# A greasy strand edge beside a lysine: designing a helical binder for a *Pyrococcus furiosus* protein

This site asks two things of a binder at once. Its center is nonpolar, with F46, L55, V73, P95, L96 and I97 offering surface to bury. Around that patch lie K48, with its positive charge, the polar N16 and N53, and stretches of exposed backbone that need hydrogen-bonding partners. A good binder must cover the grease without stranding the polar groups.

The target is a DUF2226 domain-containing protein from *Pyrococcus furiosus*.

Target sequence: MVRDMEFGNLKPGVENSVCLSAEDLLNTVLSVINSTKARGAYVKIFGKDMEDNYLLEMLVDGSRILAIECSYVQAKKKVVGEEAIKKLAELVELPLIVSVYPLDDNQFRLILANNLEVYSQTPAVPLSSVFKKGATRTIESAIEEAKEEKEEEIQKIMKKTEEIVTEEKKKKEEKKRSSNRNTKRKQN

The binder is a 65-residue miniprotein that meets the site with two helices.

Starting binder sequence: MSEELAKRMKEKFKYLKKLFGDYLEFQISENPGDPLDEEDIEKEYEKFQKQLDEFEKKVEEEEEE

Co-folded model of the target and the binder:
Amino acid sequence: MVRDMEFGNLKPGVENSVCLSAEDLLNTVLSVINSTKARGAYVKIFGKDMEDNYLLEMLVDGSRILAIECSYVQAKKKVVGEEAIKKLAELVELPLIVSVYPLDDNQFRLILANNLEVYSQTPAVPLSSVFKKGATRTIESAIEEAKEEKEEEIQKIMKKTEEIVTEEKKKKEEKKRSSNRNTKRKQN
Amino acid sequence: MSEELAKRMKEKFKYLKKLFGDYLEFQISENPGDPLDEEDIEKEYEKFQKQLDEFEKKVEEEEEE
């Protein structure tokens, strides 16, 4: 839920603007970020194809998509991450209605903090990999590369967590608890 | 004067009108506490017409090449 913020407090850089191509879309987003010197942006994209209407909401940092959701209006379903990126790649060459809200550092952190589940499911693909002509042909490679980076970061976090747990266990050894438990100790 | 160009512009305009109409309907249905008023709708329509006119000029320039 990338948008589950009180966005009535966000000042738009661009609101309800028609973009006619992937290049228009990329330039619109980057122009807002650069002209406001923003930390990143919240981007809303409304699109249409022969099957449905779509609302895409994303958090971007000026180079990558960090979190993304796609709502299927008629189907009343919502997808996140990889599946939302693929849908976006299908829509970028069609006319779209776009709103871009530049975010300062505090706003960016707040939106990210409220959307950590979507962030964890989103491969951080470059904007240029999605907002381009023919994105559907190449987006799978960009997604796979970004997924490998996210997996490596998660492994680093898990390794740090194990080190913390080991230190806590060493600290508690004086409680003389029975060592009969041979299973995974407090690793979760 | 190209009837083919006029036909493409008419079809493109029809698509864009559908897109805009669907968006307004979506906003009303999903955000009942924050509906667009009539003045906001008129402003967005005028902005849309301006963008369509600019697109038409670009298409005409490319076809003269």

No laboratory binding data stand behind this document; every structure and every effect described is a prediction.

In the starting model, helix 1 supplies most of the nonpolar contact through L19, Y23 and F26, while D22 forms a salt bridge with target K48. Helix 2 adds E44, K47, Q51 and F55 along the target's E15–L20 loop and strand. This design is the first template.

## L19S and F26E

Both substitutions fall on helix 1. Binder L19 packs against target F46, G47, K48, P95, L96 and I97; F26 covers F46, L55 and V73. Serine is small and polar, and glutamate is charged.

The result is a large predicted loss, and the template stays. The model finds no dependable placement for the variant, so its new contacts are unknown. Probably the nonpolar patch is left poorly covered, though the two changes cannot be separated.

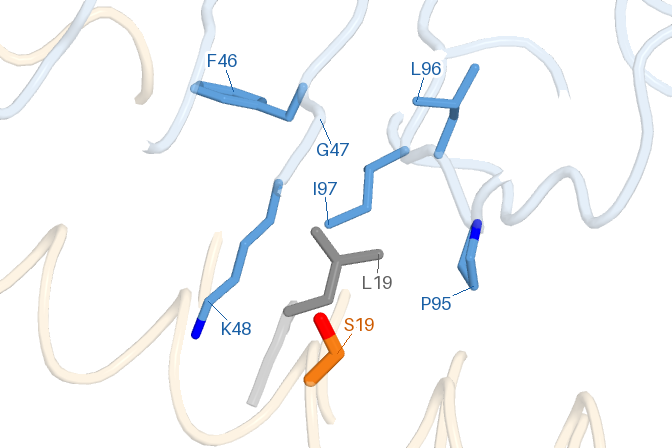
L19S close-up, with the old side chain in gray, the new one in orange and target residues F46, G47, K48, P95, L96 and I97 in blue. Here and below, any dashes link polar atoms that lie close in one sampled model; the text follows the consensus of the predictions, so the two can differ.

## D22Y and F26P

Binder D22 pairs with target K48, hydrogen-bonds to N53 and touches F46. F26 again sits over F46, L55 and V73. Here tyrosine replaces the acid and proline replaces the aromatic ring.

A large predicted loss follows, and the template is unchanged. Again no trustworthy pose emerges. Proline fits poorly inside a helix, and tyrosine cannot supply the negative charge facing K48; either could contribute.

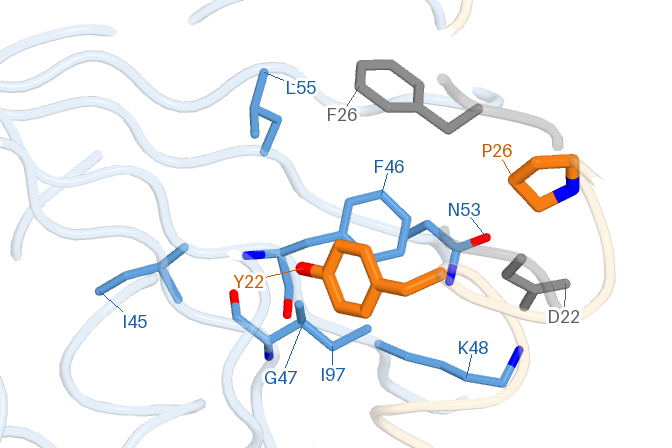
D22Y and F26P laid onto the earlier design's pose, near target I45, F46, G47, K48, N53, L55 and I97.

## F20M and F26Y

Binder F20 only grazes target I97, while F26 packs on F46, L55 and V73. Methionine and tyrosine take their places on helix 1.

This pair brings a predicted gain and becomes the new template. Y26 keeps all three of the old contacts, M20 lightly meets V18 and I97, and binder F48 now reaches I97. Tyrosine retains the aromatic ring, which likely explains why the patch stays covered, but the contacts do not show which substitution helps.

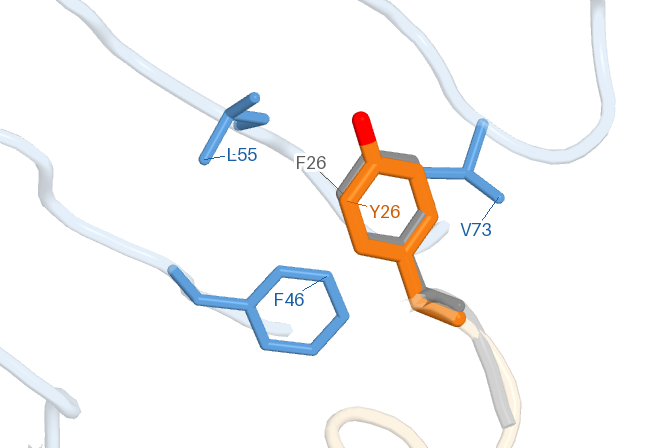
F26Y close-up, with target F46, L55 and V73.

## L16S and Y23I

In the current template, binder L16 packs on target V18. Y23 hydrogen-bonds to N16 and lies against N16, F46 and I97. Serine shortens the first side chain; isoleucine removes the second's ring and hydroxyl.

The prediction is a large loss, so the template holds. No reliable pose is available to show new contacts. Isoleucine cannot make a side-chain hydrogen bond to N16, a plausible part of the cost, but L16S may matter as much.

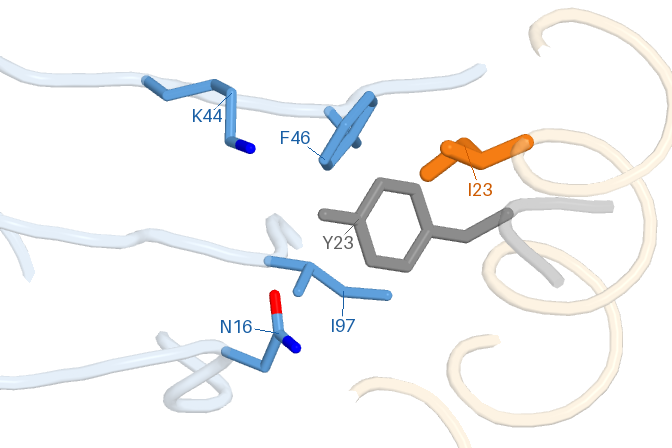
Y23I close-up, with target N16, K44, F46 and I97.

## E44L

Binder E44, on helix 2, hydrogen-bonds to target N16. Leucine replaces it, alone.

This single substitution earns a predicted gain and is carried forward. L44 packs on N16 instead. Nearby, K47 adds a hydrogen bond to the backbone of N16, and E30 forms a salt bridge with K76, while F48 gives up its contact with N16. Losing a negative charge close to the target's acidic E15 may be what helps.

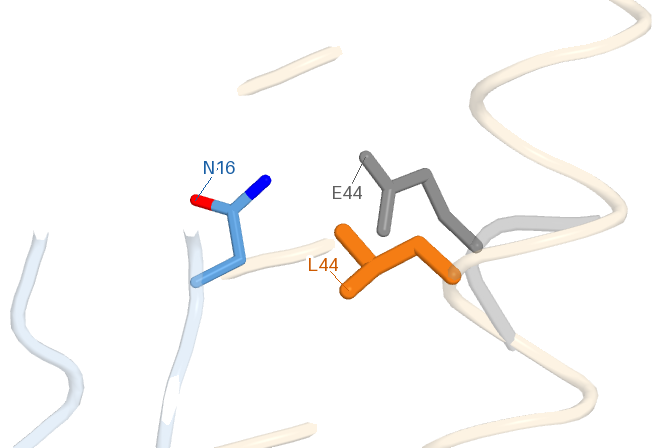
E44L close-up, with target N16.

## L19K

Binder L19 packs on target F46, G47, P95, L96 and I97. Lysine takes its place, with nothing else altered.

The outcome is a large predicted loss, and the template remains. The model gives no confident placement. The likely reason is that a charged side chain suits this nonpolar surface badly, and here no second substitution shares the blame.

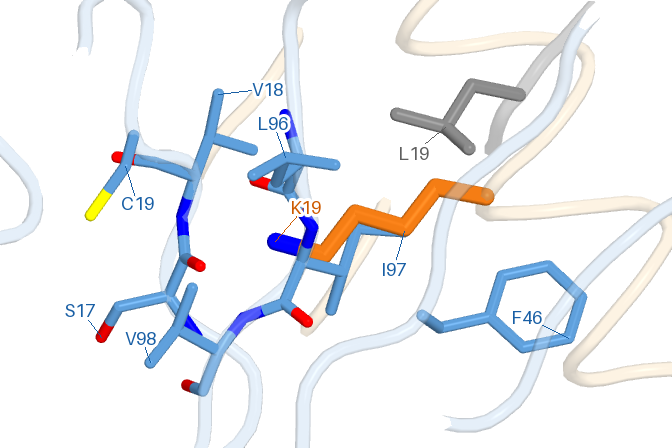
L19K laid onto the earlier design's pose, near target S17, V18, C19, F46, L96, I97 and V98.

## Y15Q and K47R

Binder Y15 hydrogen-bonds to the backbone of target K48 and packs on K48, L94 and P95. On helix 2, K47 hydrogen-bonds to the backbone of E15 and N16. Glutamine and arginine replace them.

Together they give a predicted gain and form the new template. Q15 keeps only P95, whereas R47 retains both hydrogen bonds and also packs on N16. K12 gains a hydrogen bond to the backbone of E93, and L16 reaches L20; Q51 loses V18. Arginine's larger side chain may account for the added packing, but the pair's gain cannot be divided.

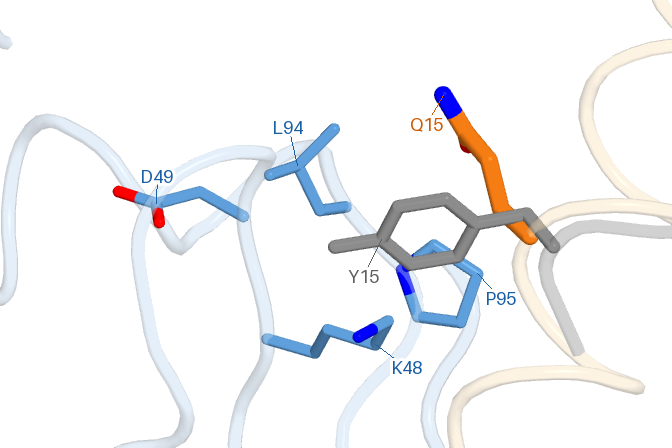
Y15Q close-up, with target K48, D49, L94 and P95.

## K12Q

Binder K12 hydrogen-bonds to the backbone of target L20 and E93 and packs on P95. Glutamine is shorter and uncharged.

There is essentially no predicted change, and the template stays. Q12 keeps the hydrogen bond to L20 but loses E93 and P95, while F55 now packs on L20. The lost contacts seem to be worth little, or to be offset nearby.

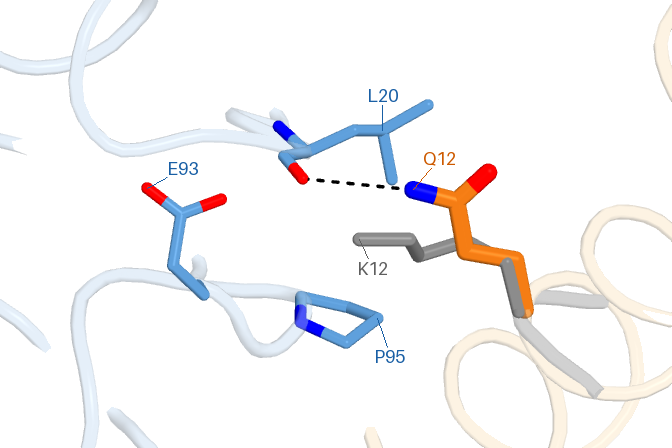
K12Q close-up, with target L20, E93 and P95.

## L44F

Binder L44 packs on target N16. Phenylalanine, also nonpolar but bulkier, replaces it alone.

The model predicts a large loss, leaving the template in place. F44 merely brushes N16. L16 loses L20, E30 loses its salt bridge with K76, and R47 loses its hydrogen bond to the backbone of N16, although Q51 regains V18. The ring is probably too large for this spot and disturbs its neighbors.

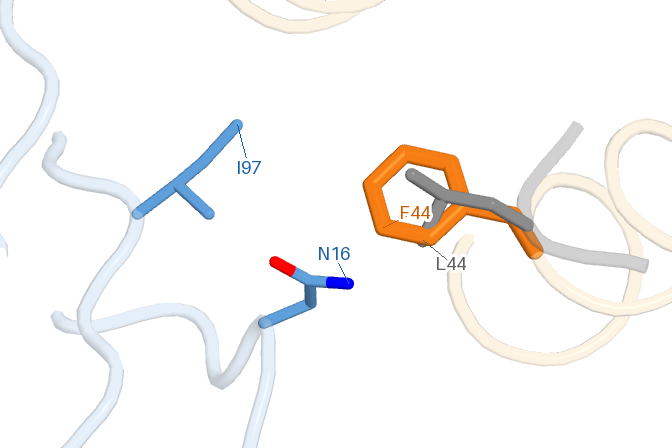
L44F close-up, with target N16 and I97.

## L16F and Y26P

Binder L16 packs on target V18, L20 and P95; Y26 packs on F46 and V73. A ring replaces the leucine, and proline replaces the tyrosine.

This combination carries a large predicted loss, and the template is kept. No dependable pose exists to compare. Proline's poor fit within a helix is a likely contributor, which leaves the effect of L16F unresolved.

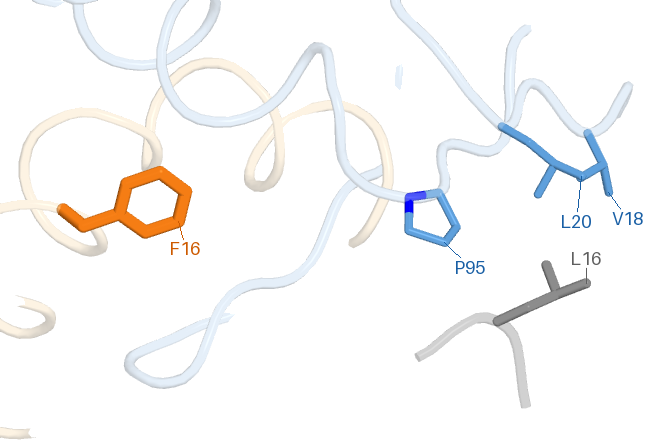
L16F laid onto the earlier design's pose, near target V18, L20 and P95.

## L19M and L44F

Binder L19 covers target F46, G47, P95, L96 and I97, and L44 sits on N16. Methionine and phenylalanine are substituted together.

Another large predicted loss results, with no change of template. Yet M19 keeps every contact and adds K48, and F44 still packs on N16. Elsewhere some contacts appear and others vanish, including those of K18 and D22 with K48. The contacts do not explain the size of the loss. Since L44F alone is also costly, methionine's own effect stays unknown.

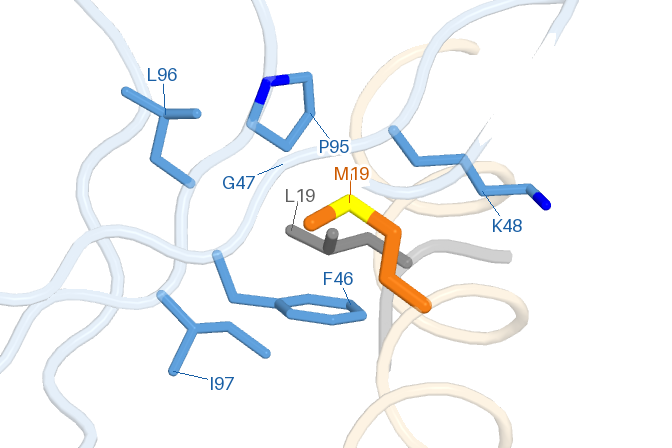
L19M close-up, with target F46, G47, K48, P95, L96 and I97.

## L19A, E30K and F48V

Binder L19 packs across target F46, G47, P95, L96 and I97. E30, in the loop between the helices, pairs with K76, and F48 touches I97. Two substitutions shrink nonpolar side chains; the third reverses a charge.

The three together produce a large predicted loss, and the template survives. No confident pose is found. Less nonpolar surface is a reasonable suspect, as is lysine facing K76, but nothing here separates them.

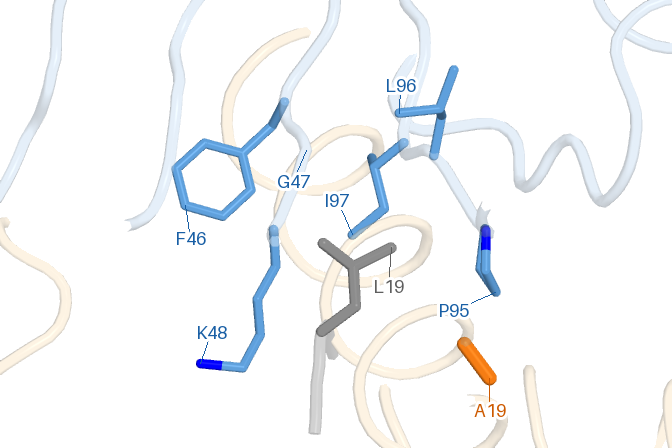
L19A laid onto the earlier design's pose, near target F46, G47, K48, P95, L96 and I97.

## K12Q, K18A and Q51I

Binder K12 hydrogen-bonds to the backbone of target L20 and E93 and packs on P95. K18 lies against K48, and Q51 just grazes V18. K12Q returns here in new company.

The trio yields a predicted gain and becomes the template. Q12 now only skims L20 and P95, A18 still packs on K48, and I51 touches V18 as lightly as before. Removing a lysine beside the target's own lysine may ease charge repulsion. K12Q alone changes little, but the gain cannot be assigned to either partner.

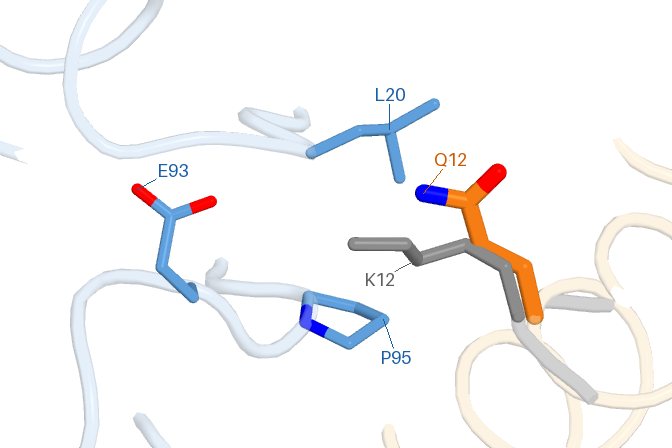
K12Q close-up from the triple substitution, with target L20, E93 and P95.

## Y26H and L44I

Binder Y26 packs on target F46 and V73, and L44 packs on N16. Histidine and isoleucine replace them.

The prediction is a clear loss, though not among the largest, and the template stands. H26 keeps F46 but not V73, and I44 hardly meets N16, while I51 packs more firmly on V18. Histidine is smaller and more polar than tyrosine, which may weaken cover over the patch; the share due to L44I is unclear.

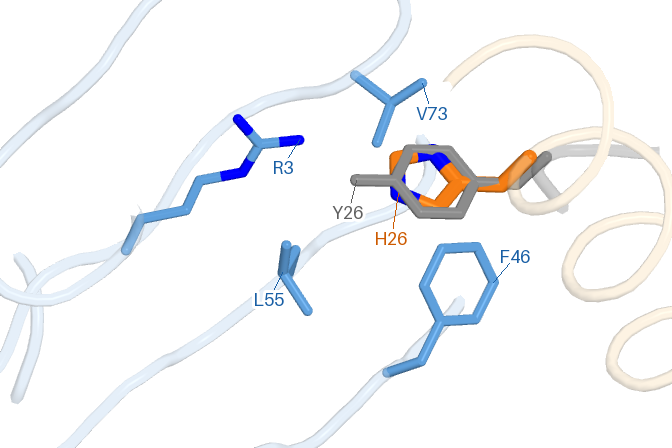
Y26H close-up, with target R3, F46, L55 and V73.

## E38L

Binder E38, on helix 2, has no steady contact with the target. Leucine replaces it.

The predicted effect is negligible, and the template does not change. L38 makes no steady contact either, consistent with a position away from the interface.

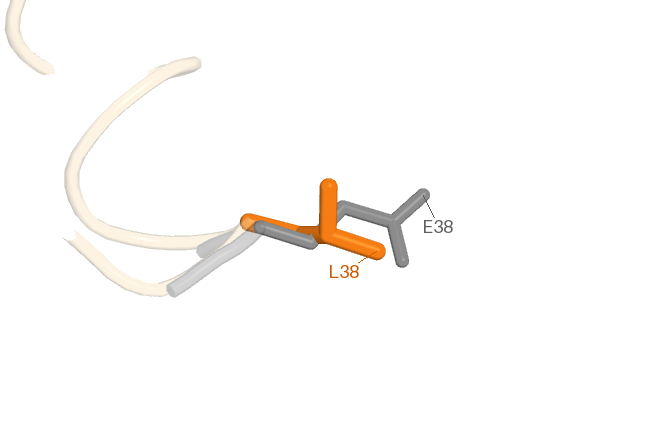
E38L close-up, where no target residue is close enough to be drawn.

## N31Y

Binder N31, in the loop, makes no lasting contact with the target. Tyrosine gives it far more reach.

Even so, the model sees no real difference, and the template is retained. Y31 only glances off target K44, apparently too slight a contact to matter.

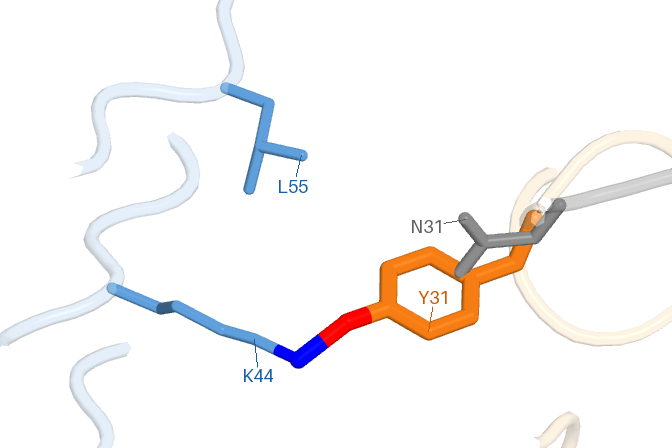
N31Y close-up, with target K44 and L55.

## D40S, Q49E and F55Y

Binder D40 and Q49 have no steady target contacts, while F55 packs on target L20. All three lie on helix 2.

The predicted outcome is level with the template, which stays. S40 and E49 remain out of contact, and Y55 touches L20 more lightly. Tyrosine keeps the ring, so the change at this edge is modest.

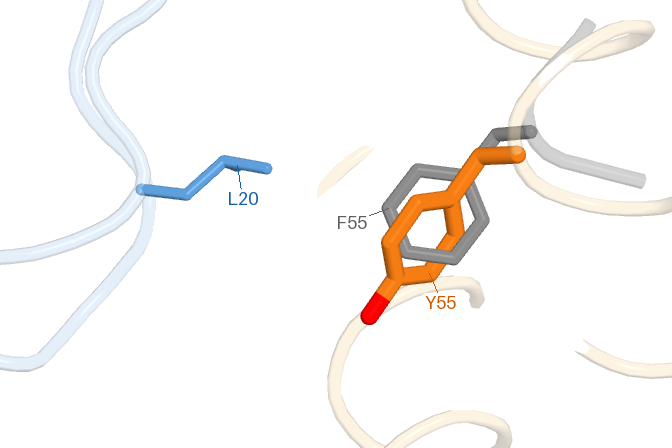
F55Y close-up, with target L20.

## The final design

The best design is the template set by K12Q, K18A and Q51I, which also carries F20M, F26Y, E44L, Y15Q and K47R. Compared with the starting binder, it shows a large predicted gain.

Final binder sequence: MSEELAKRMKEQFKQLKALMGDYLEYQISENPGDPLDEEDIEKLYERFQKILDEFEKKVEEEEEE

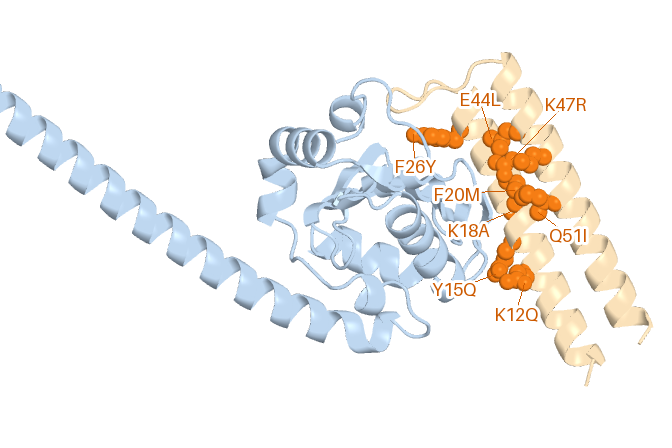
The whole final complex, with the target in pale blue, the binder in pale orange and the side chains that differ from the start as orange spheres.

## What this target wants from a binder

The predictions favor a nonpolar core on helix 1. L19 is central, covering target F46, G47, P95, L96 and I97; lysine there is costly by itself, while serine, alanine and methionine were tried only alongside other substitutions. Position 26 favors an aromatic side chain over F46 and V73. Glutamate, proline and histidine all accompany losses, though never alone. L16 and Y23 are best kept, with the same caution.

Polar partners belong at the rim. D22 offers a negative charge to K48 and a hydrogen bond to N53, and R47 serves the backbone of E15 and N16. At position 44, leucine is predicted to be better than glutamate, and phenylalanine much worse, so a nonpolar side chain of moderate size looks best. Alanine at 18 is compatible with K48, but its separate benefit is unproven.

Positions 12, 31, 38 and 55 tolerate the substitutions tried, so they offer little leverage for improving predicted binding. The main things to avoid are charge over the nonpolar patch, proline within helix 1 and excess bulk beside N16.